A leucine, set in a loop between a lysine and a proline, marked the site examined on a Sushi domain-containing protein from Panagrolaimus.

Target sequence: MPEMLTDNNPCLQAPSRPIEGELQFSTMSTTGPWSAGTTAQLICKLPYISQGETKSICINGMFSPLGQCILPEPPITGESNQAIIMPQENNPMIQQ

Starting minibinder, 83 residues: SEARRRFLRELYEELERLAADFSPEERRRFFRNALAAARRFFELMPPFPSEEAAERALFRRLRRRARSDPEAMRARMRYEARQ

Co-folded model of the target and the binder:
């Protein structure tokens, strides 16, 4: 059975939507199926900001994974002692 | 306050390049909703000394994202203009 030869399979499931995020598909459809090559753009609802990948693309029936929506850190600041316990962010606003 | 108004004007001029094709109504809705989100940010993260501090922190992050990922920022601005 040559079922493994279909490399243009549509995606039947959207990528996992992060908490406080919304997906905008290049087809503008919010329901499947989506054709191969469709992109899904992550939009974090303010005040949340994206961390990680913001665009996913449907390839071989699968969307690539998206990042997360996080709340920015407050500027109570001058605290640079976050190396061990806190999540590290490689963001110029939050320097290591 | 005048300092706050100047900060908001400078920020929105910078972001307006990403939203050059927005209607005046879409721009007004984006700004209104962004300010409302800054108030929610202050409420969710109470260590801020003022609403203006939360507003500045949020909008600095938006400016930074606009420089690093303008397509994602444009999509966010359209989403907020719709709300």
């Amino acid at each position: 059975m040559p079922e493994m030869l279909t490399d243009n399979n549509p995606c039947l499931q959207a990528p996992s939507r992060p908490i406080e995020g919304e997906l905008q598909f290049s087809t503008m459809s919010t329901t499947g199926p989506w054709s191969a090559g469709t992109t899904a753009q992550l939009i974090c609802k303010l005040p949340y900001i994206s961390q990680g990948e913001t665009k996913s693309i449907c390839i071989n029936g699968m969307f690539s994974p998206l990042g997360q929506c996080i709340l920015p850190e407050p500027p109570i600041t001058g605290e640079s002692n976050q190396a061990i316990i806190m999540p590290q962010e490689n963001n110029p606003m939050i320097q290591q | 306050s005048e300092a706050r108004r100047r900060f908001l004007r400078e920020l929105y001029e910078e972001l307006e390049r990403l939203a050059a094709d927005f209607s005046p109504e879409e721009r007004r809705r984006f700004f209104r909703n962004a300010l409302a989100a800054a108030r929610r940010f202050f409420e969710l993260m109470p260590p801020f000394p003022s609403e203006e501090a939360a507003e500045r922190a949020l909008f600095r992050r938006l400016r930074r994202r606009a420089r690093s990922d303008p397509e994602a920022m444009r999509a966010r601005m359209r989403y907020e203009a719709r709300q």

Structures and outcomes alike came from computation, with no affinity measured. Each mutant was built on the best binder so far, the template, and compared with it. Residues belong to the binder unless assigned to the target.

Versus the starting template, the Ala37→Val mutant was predicted to be the weaker binder. The edit put a branched side chain into helix 2, but neither design could be placed reliably on the target, so no contact explained the difference.

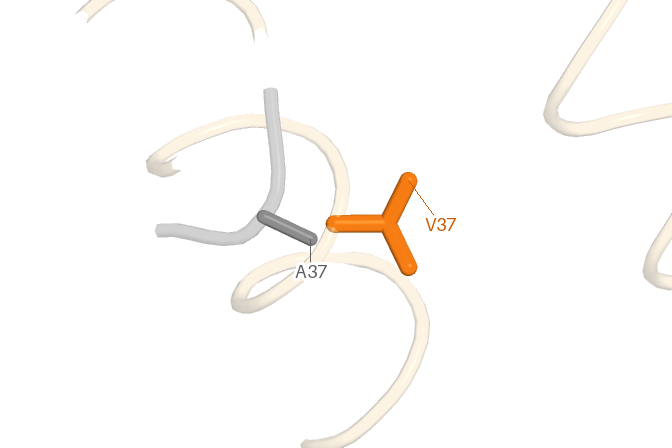
Ala37→Val, with the old side chain gray and the new one orange; target residues, blue in close-ups, were too distant to draw. The close-ups each come from a single predicted structure, whose polar contacts are dashed; some don't hold up in repeat predictions, and the text doesn't count them.

With Arg76→Gln applied, predicted binding was greatly enhanced. The binder now took up a defined position, in which Gln76 of helix 4 hydrogen-bonded to the backbone of target Cys44 and lay against target Leu46. A shorter, neutral amide probably fitted this stretch of backbone better than a long, charged arginine. This mutant became the template.

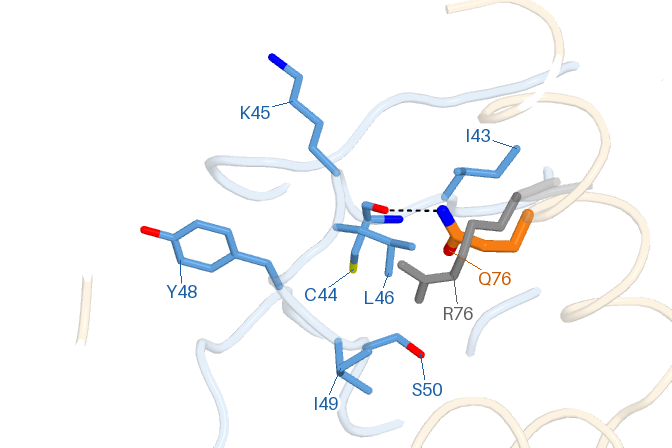
Arg76→Gln beside target Cys44, Leu46, Tyr48 and their neighbours.

Tried Leu58→Lys; modelled binding dropped sharply. Leu58 of helix 3 had rested on target Pro47, and with lysine there the binder had no dependable placement. A charge was probably a poor substitute for a hydrocarbon against the nonpolar proline ring.

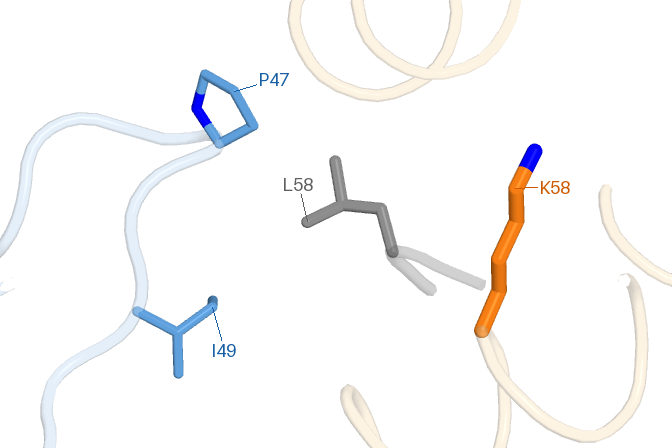
Leu58→Lys with target Pro47 and Ile49.

Versus the template, the mutant combining Leu44→Trp, Phe48→Ile and Glu80→Trp was predicted to be a far weaker binder. Leu44 had met target Leu71, Phe48 had covered target Pro74 and Pro75, and Glu80 had leaned on target Leu46. Afterwards the docking became uncertain. Crowding by either tryptophan or loss of the aromatic ring against the prolines could have been responsible.

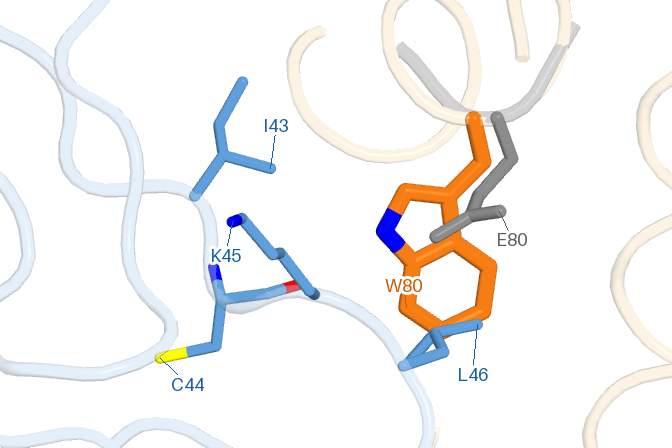
Glu80→Trp near target Ile43, Cys44, Lys45 and Leu46.

With Arg56→Ser applied, computed binding was about maintained. Neither side chain engaged the target consistently from this spot on helix 3. The binder shifted and Ala75 left target Gln41 at no evident cost. The template kept Arg56.

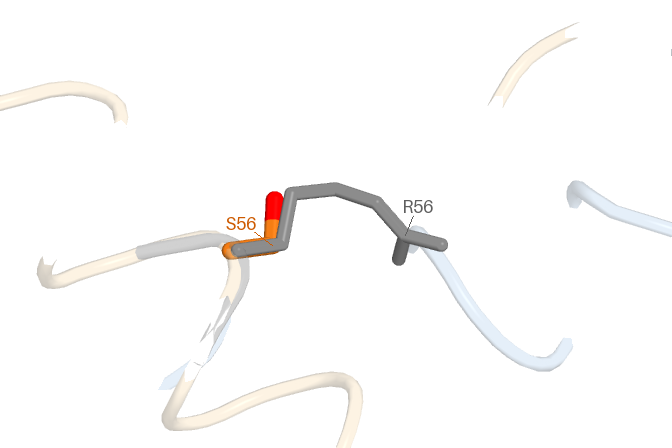
Arg56→Ser, with no target residue near enough to draw.

Tried Pro47→Phe, Arg65→Ser and Ala75→Tyr together; predicted binding fell steeply, and no reliable arrangement remained. The binder's Pro47 had made no lasting contact, though it may have shaped its loop. Arg65 had hydrogen-bonded to target Ser50, including its backbone, and Ala75 had sat against target Gln41. Serine may have been too short or tyrosine too bulky, but the effects could not be separated.

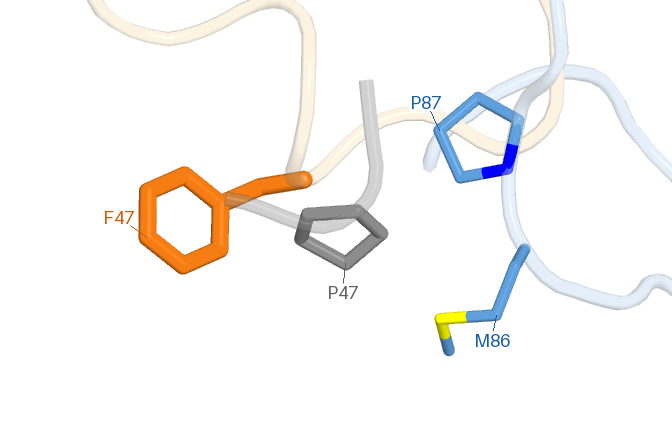
The binder's Pro47→Phe near target Met86 and Pro87.

Versus the template, the Ala37→Met mutant was expected to bind much more weakly. Methionine still touched target Leu46, but the binder moved: Arg61 reached target Ile49, while Arg40 lost its hydrogen bond to the backbone of target Leu46. Together with the valine result, this suggested that position 37 had room only for a small side chain.

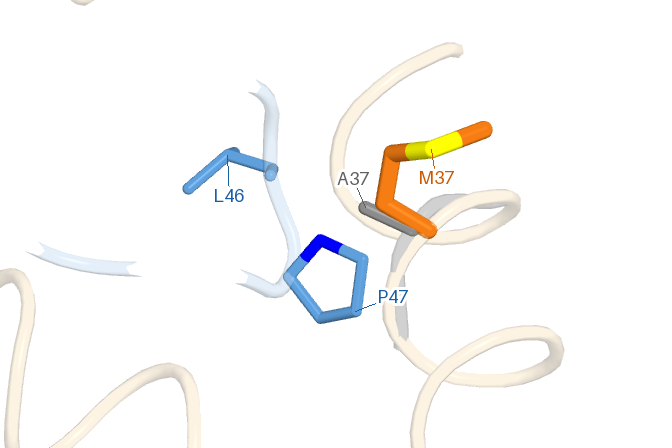
Ala37→Met facing target Leu46 and Pro47.

With Phe41→Leu applied, modelled binding was enhanced. Both side chains reached from helix 2 to target Pro47, Leu71 and Pro72, but the smaller leucine may have let the binder settle better on this nonpolar patch. Ala37, Phe48 and Arg61 gained contacts with target Pro47, Glu73 and Ile49, respectively. In exchange, Arg61 left target Pro72, Ala75 left target Gln41, and Arg65 lost its bond to the backbone of target Ser50. Leu41 was carried forward.

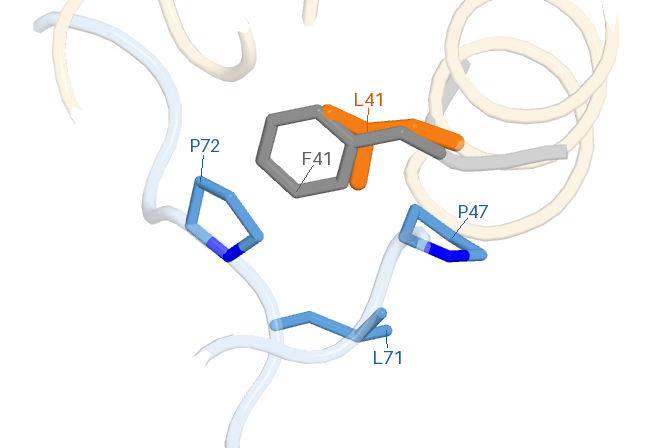
Phe41→Leu among target Pro47, Leu71 and Pro72.

Tried Ala34→Leu, Met45→Arg and Glu80→Ala together; computed binding rose. Position 34 only grazed target Leu46 before and after. Met45 had lain against target Leu71 and Pro74, whereas arginine merely brushed the former. Ala80 gave up the glutamate's backbone hydrogen bond and most of its contact with target Leu46. The benefit may have come from repositioning, which brought Arg40 onto target Pro47, Arg61 back to target Pro72, and Arg65 back to the backbone of target Ser50. No single edit could be credited, and all three entered the template.

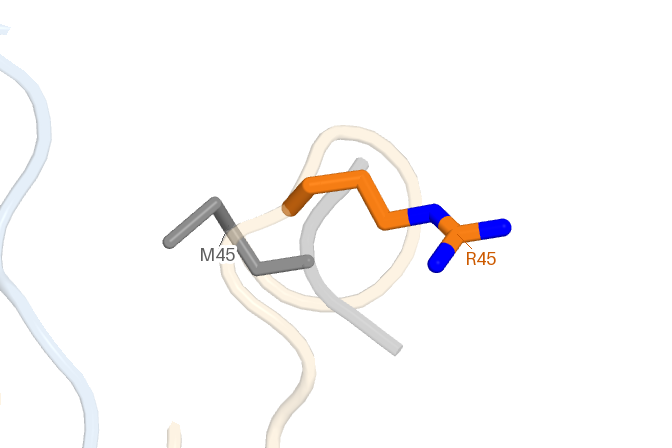
Met45→Arg, with no target residue within drawing range.

Versus this template, the Gln76→Leu mutant was predicted to be by far the weaker binder. Gln76 had been hydrogen-bonding to the backbones of target Cys44 and Tyr48 while touching target Leu46. Leucine was similar in size but lacked the amide, and the binder no longer docked convincingly, which pointed to those bonds as an anchor.

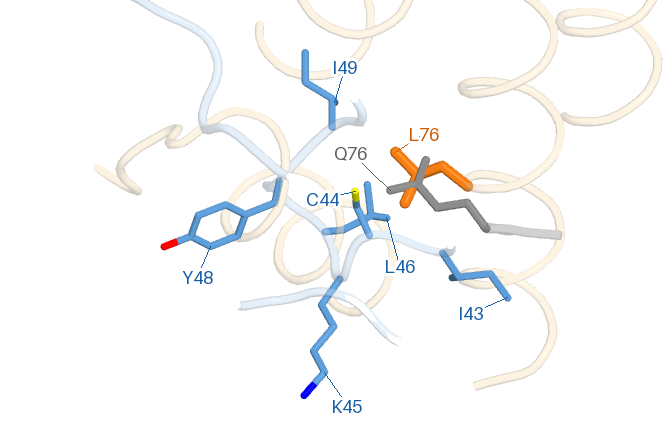
Gln76→Leu with target Cys44, Leu46, Tyr48 and nearby residues.

With Leu8→His applied, predicted binding was essentially maintained. Neither residue held a contact with the target from helix 1. A shift let Arg45 hydrogen-bond to the backbone of target Pro72 without clear benefit, and the edit was not kept.

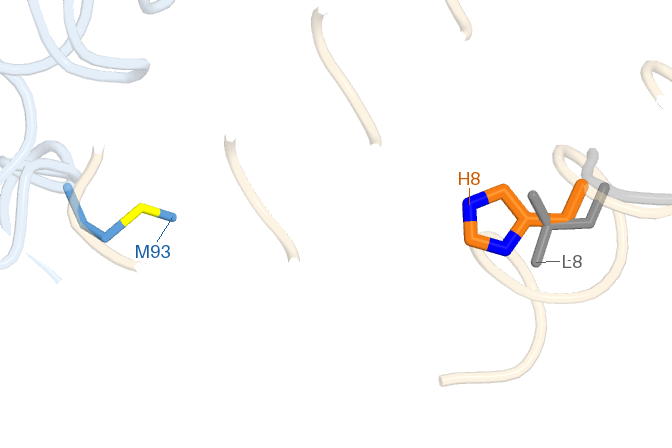
Leu8→His and target Met93.

Tried Glu2→Ala, Arg40→Leu and Tyr79→Ile together; modelled binding dropped. Position 2 had no regular partner either way. Leu40 stayed on target Pro47 but could not make arginine's bond to the backbone of target Leu46. Ile79 kept target Glu22 and Ile43 but lost target Lys45. As the binder moved, Arg61, Arg65 and Asp69 also lost contacts. Gains at the end of the chain, including a salt bridge from Arg82 to target Glu22, apparently did not compensate. Which edit cost most remained unresolved.

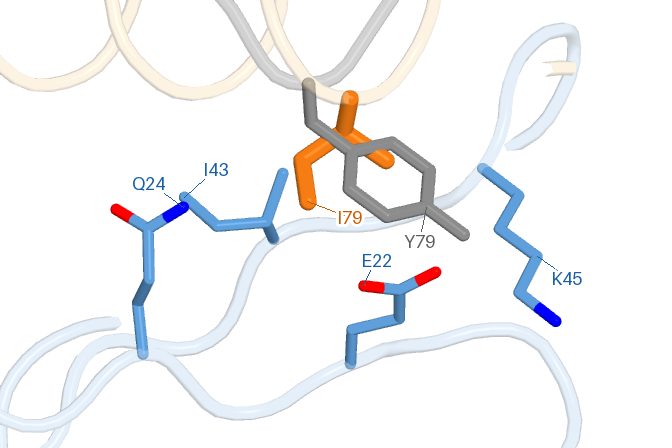
Tyr79→Ile beside target Glu22, Gln24, Ile43 and Lys45.

Versus the template, the Leu62→Pro mutant was computed to be a much weaker binder. Leu62 had only skimmed target Leu46 and Ile49, yet the mutant had no trustworthy placement. Proline, lacking a backbone amide hydrogen, probably disrupted helix 3, which carried Leu58, Arg61 and Arg65.

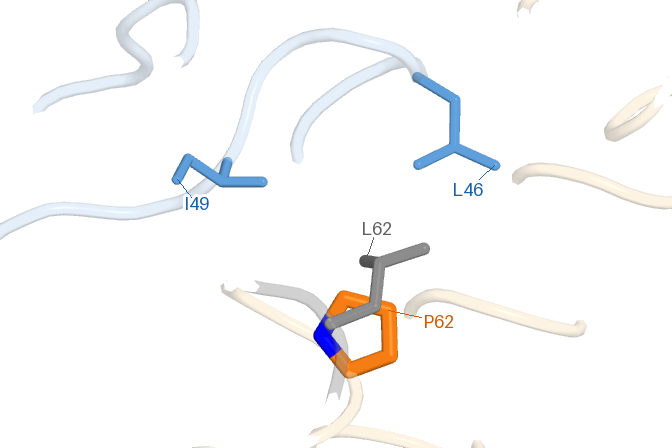
Leu62→Pro near target Leu46 and Ile49.

With Tyr12→Val applied, expected binding was roughly maintained. Valine lost the tyrosine's contact with target Met93, while a shift gave Arg45 a hydrogen bond to the backbone of target Leu71. The lost contact was presumably minor or offset. Tyr12 stayed in the template.

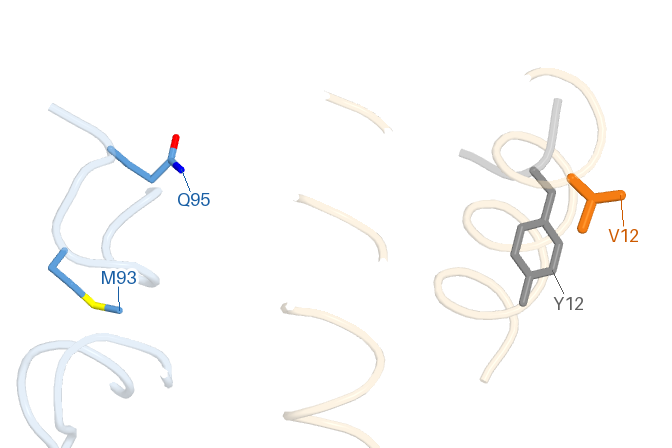
Tyr12→Val with target Met93 and Gln95.

Tried Pro46→Asn; predicted binding held steady. This loop proline had touched target Pro74, whereas asparagine found no stable partner. Leu58 gained target Pro72 and Arg40 slipped off target Pro47. The contact between the prolines seemed dispensable, but the template was unchanged.

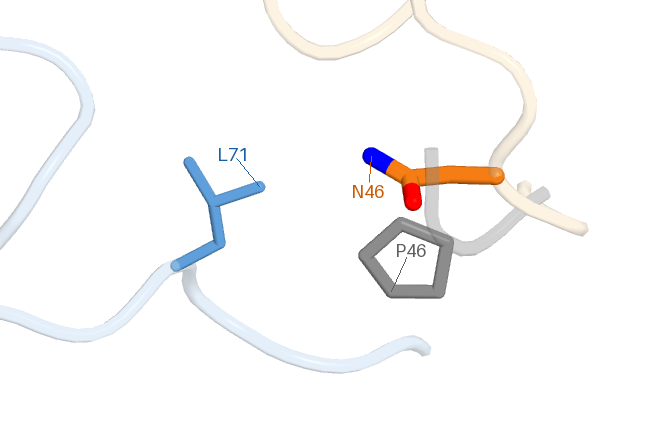
Pro46→Asn and target Leu71.

Versus the template, the Tyr79→Arg mutant was modelled as the weaker binder. Arginine still met target Glu22 and Ile43, and formed a salt bridge with the glutamate. However, it also put positive charge near target Lys45, against which tyrosine had rested, and Ala75 left target Gln41 as the binder shifted. A neutral ring probably suited this patch of mixed charge better.

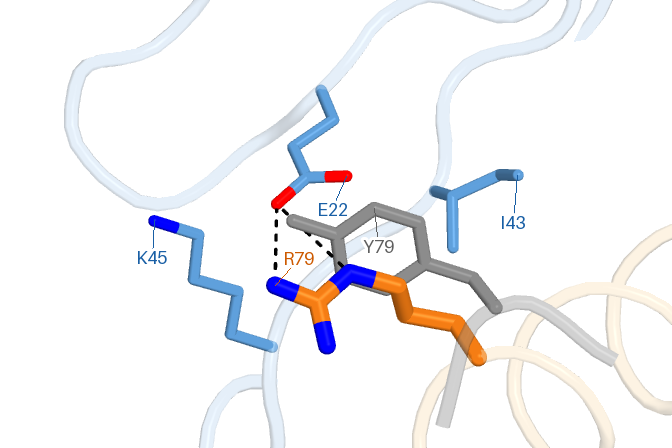
Tyr79→Arg among target Glu22, Ile43 and Lys45.

With Asp69→Asn applied, computed binding was about maintained. Both loop side chains hydrogen-bonded to target Thr54, so the charge appeared unnecessary. The binder shifted, with Leu58 reaching target Pro72 and Arg40 leaving target Pro47. The template retained Asp69.

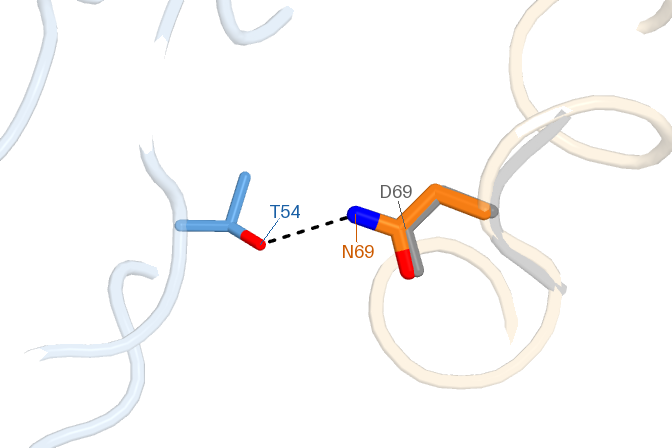
Asp69→Asn beside target Thr54.

Tried Ala57→Arg; modelled binding held steady. Alanine had lain at the fringe of target Pro72 and Glu73, and arginine reached the latter's backbone with a hydrogen bond as the binder moved. The cost of ordering a flexible side chain may have cancelled that gain. The edit was not adopted.

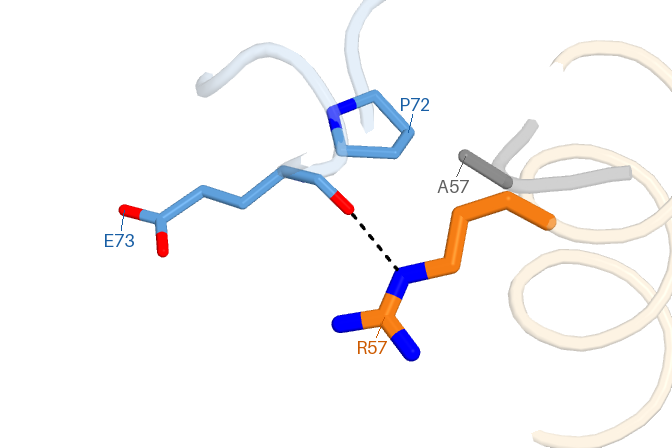
Ala57→Arg near target Pro72 and Glu73.

The best design overall carried Ala34→Leu, Phe41→Leu, Met45→Arg, Arg76→Gln and Glu80→Ala. It was predicted to bind far better than the start, with a confidently modelled interface.

Final sequence: SEARRRFLRELYEELERLAADFSPEERRRFFRNLLAAARRLFELRPPFPSEEAAERALFRRLRRRARSDPEAMRAQMRYAARQ

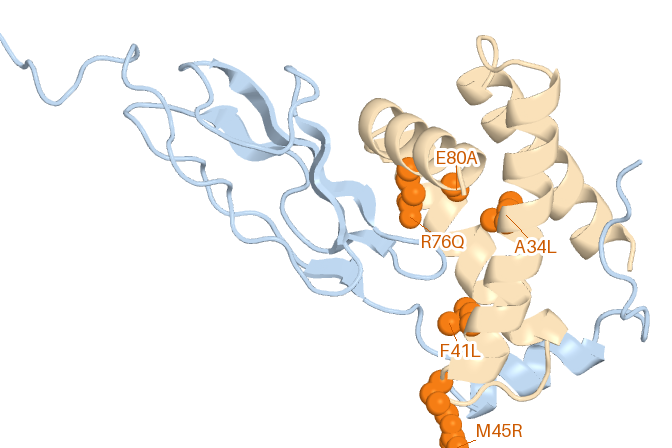
The final complex, with the target pale blue, the binder pale orange and side chains that differ from the start as orange spheres.

The predictions favored a binder that surrounded the target's Leu46–Pro47 loop and hydrogen-bonded to the backbone there. The clearest preference was glutamine at 76, where both arginine and leucine fared far worse. Around the loop, they favored a small alanine at 37, leucine over phenylalanine at 41, and a nonpolar leucine at 58. At 79, tyrosine suited target Glu22, Ile43 and Lys45 better than arginine did, and at 69 either aspartate or asparagine served target Thr54.

Arg40 and Arg65 supplied further hydrogen bonds, while Leu44 and Phe48 covered the target's proline-rich stretch from Leu71 to Pro75, although these positions were edited only in combinations. Positions 8, 12, 46, 56 and 57 tolerated the replacements tried. The changes to avoid, on these predictions, were bulk at 37, positive charge at 58 or 79, proline within helix 3, and loss of the amide at 76.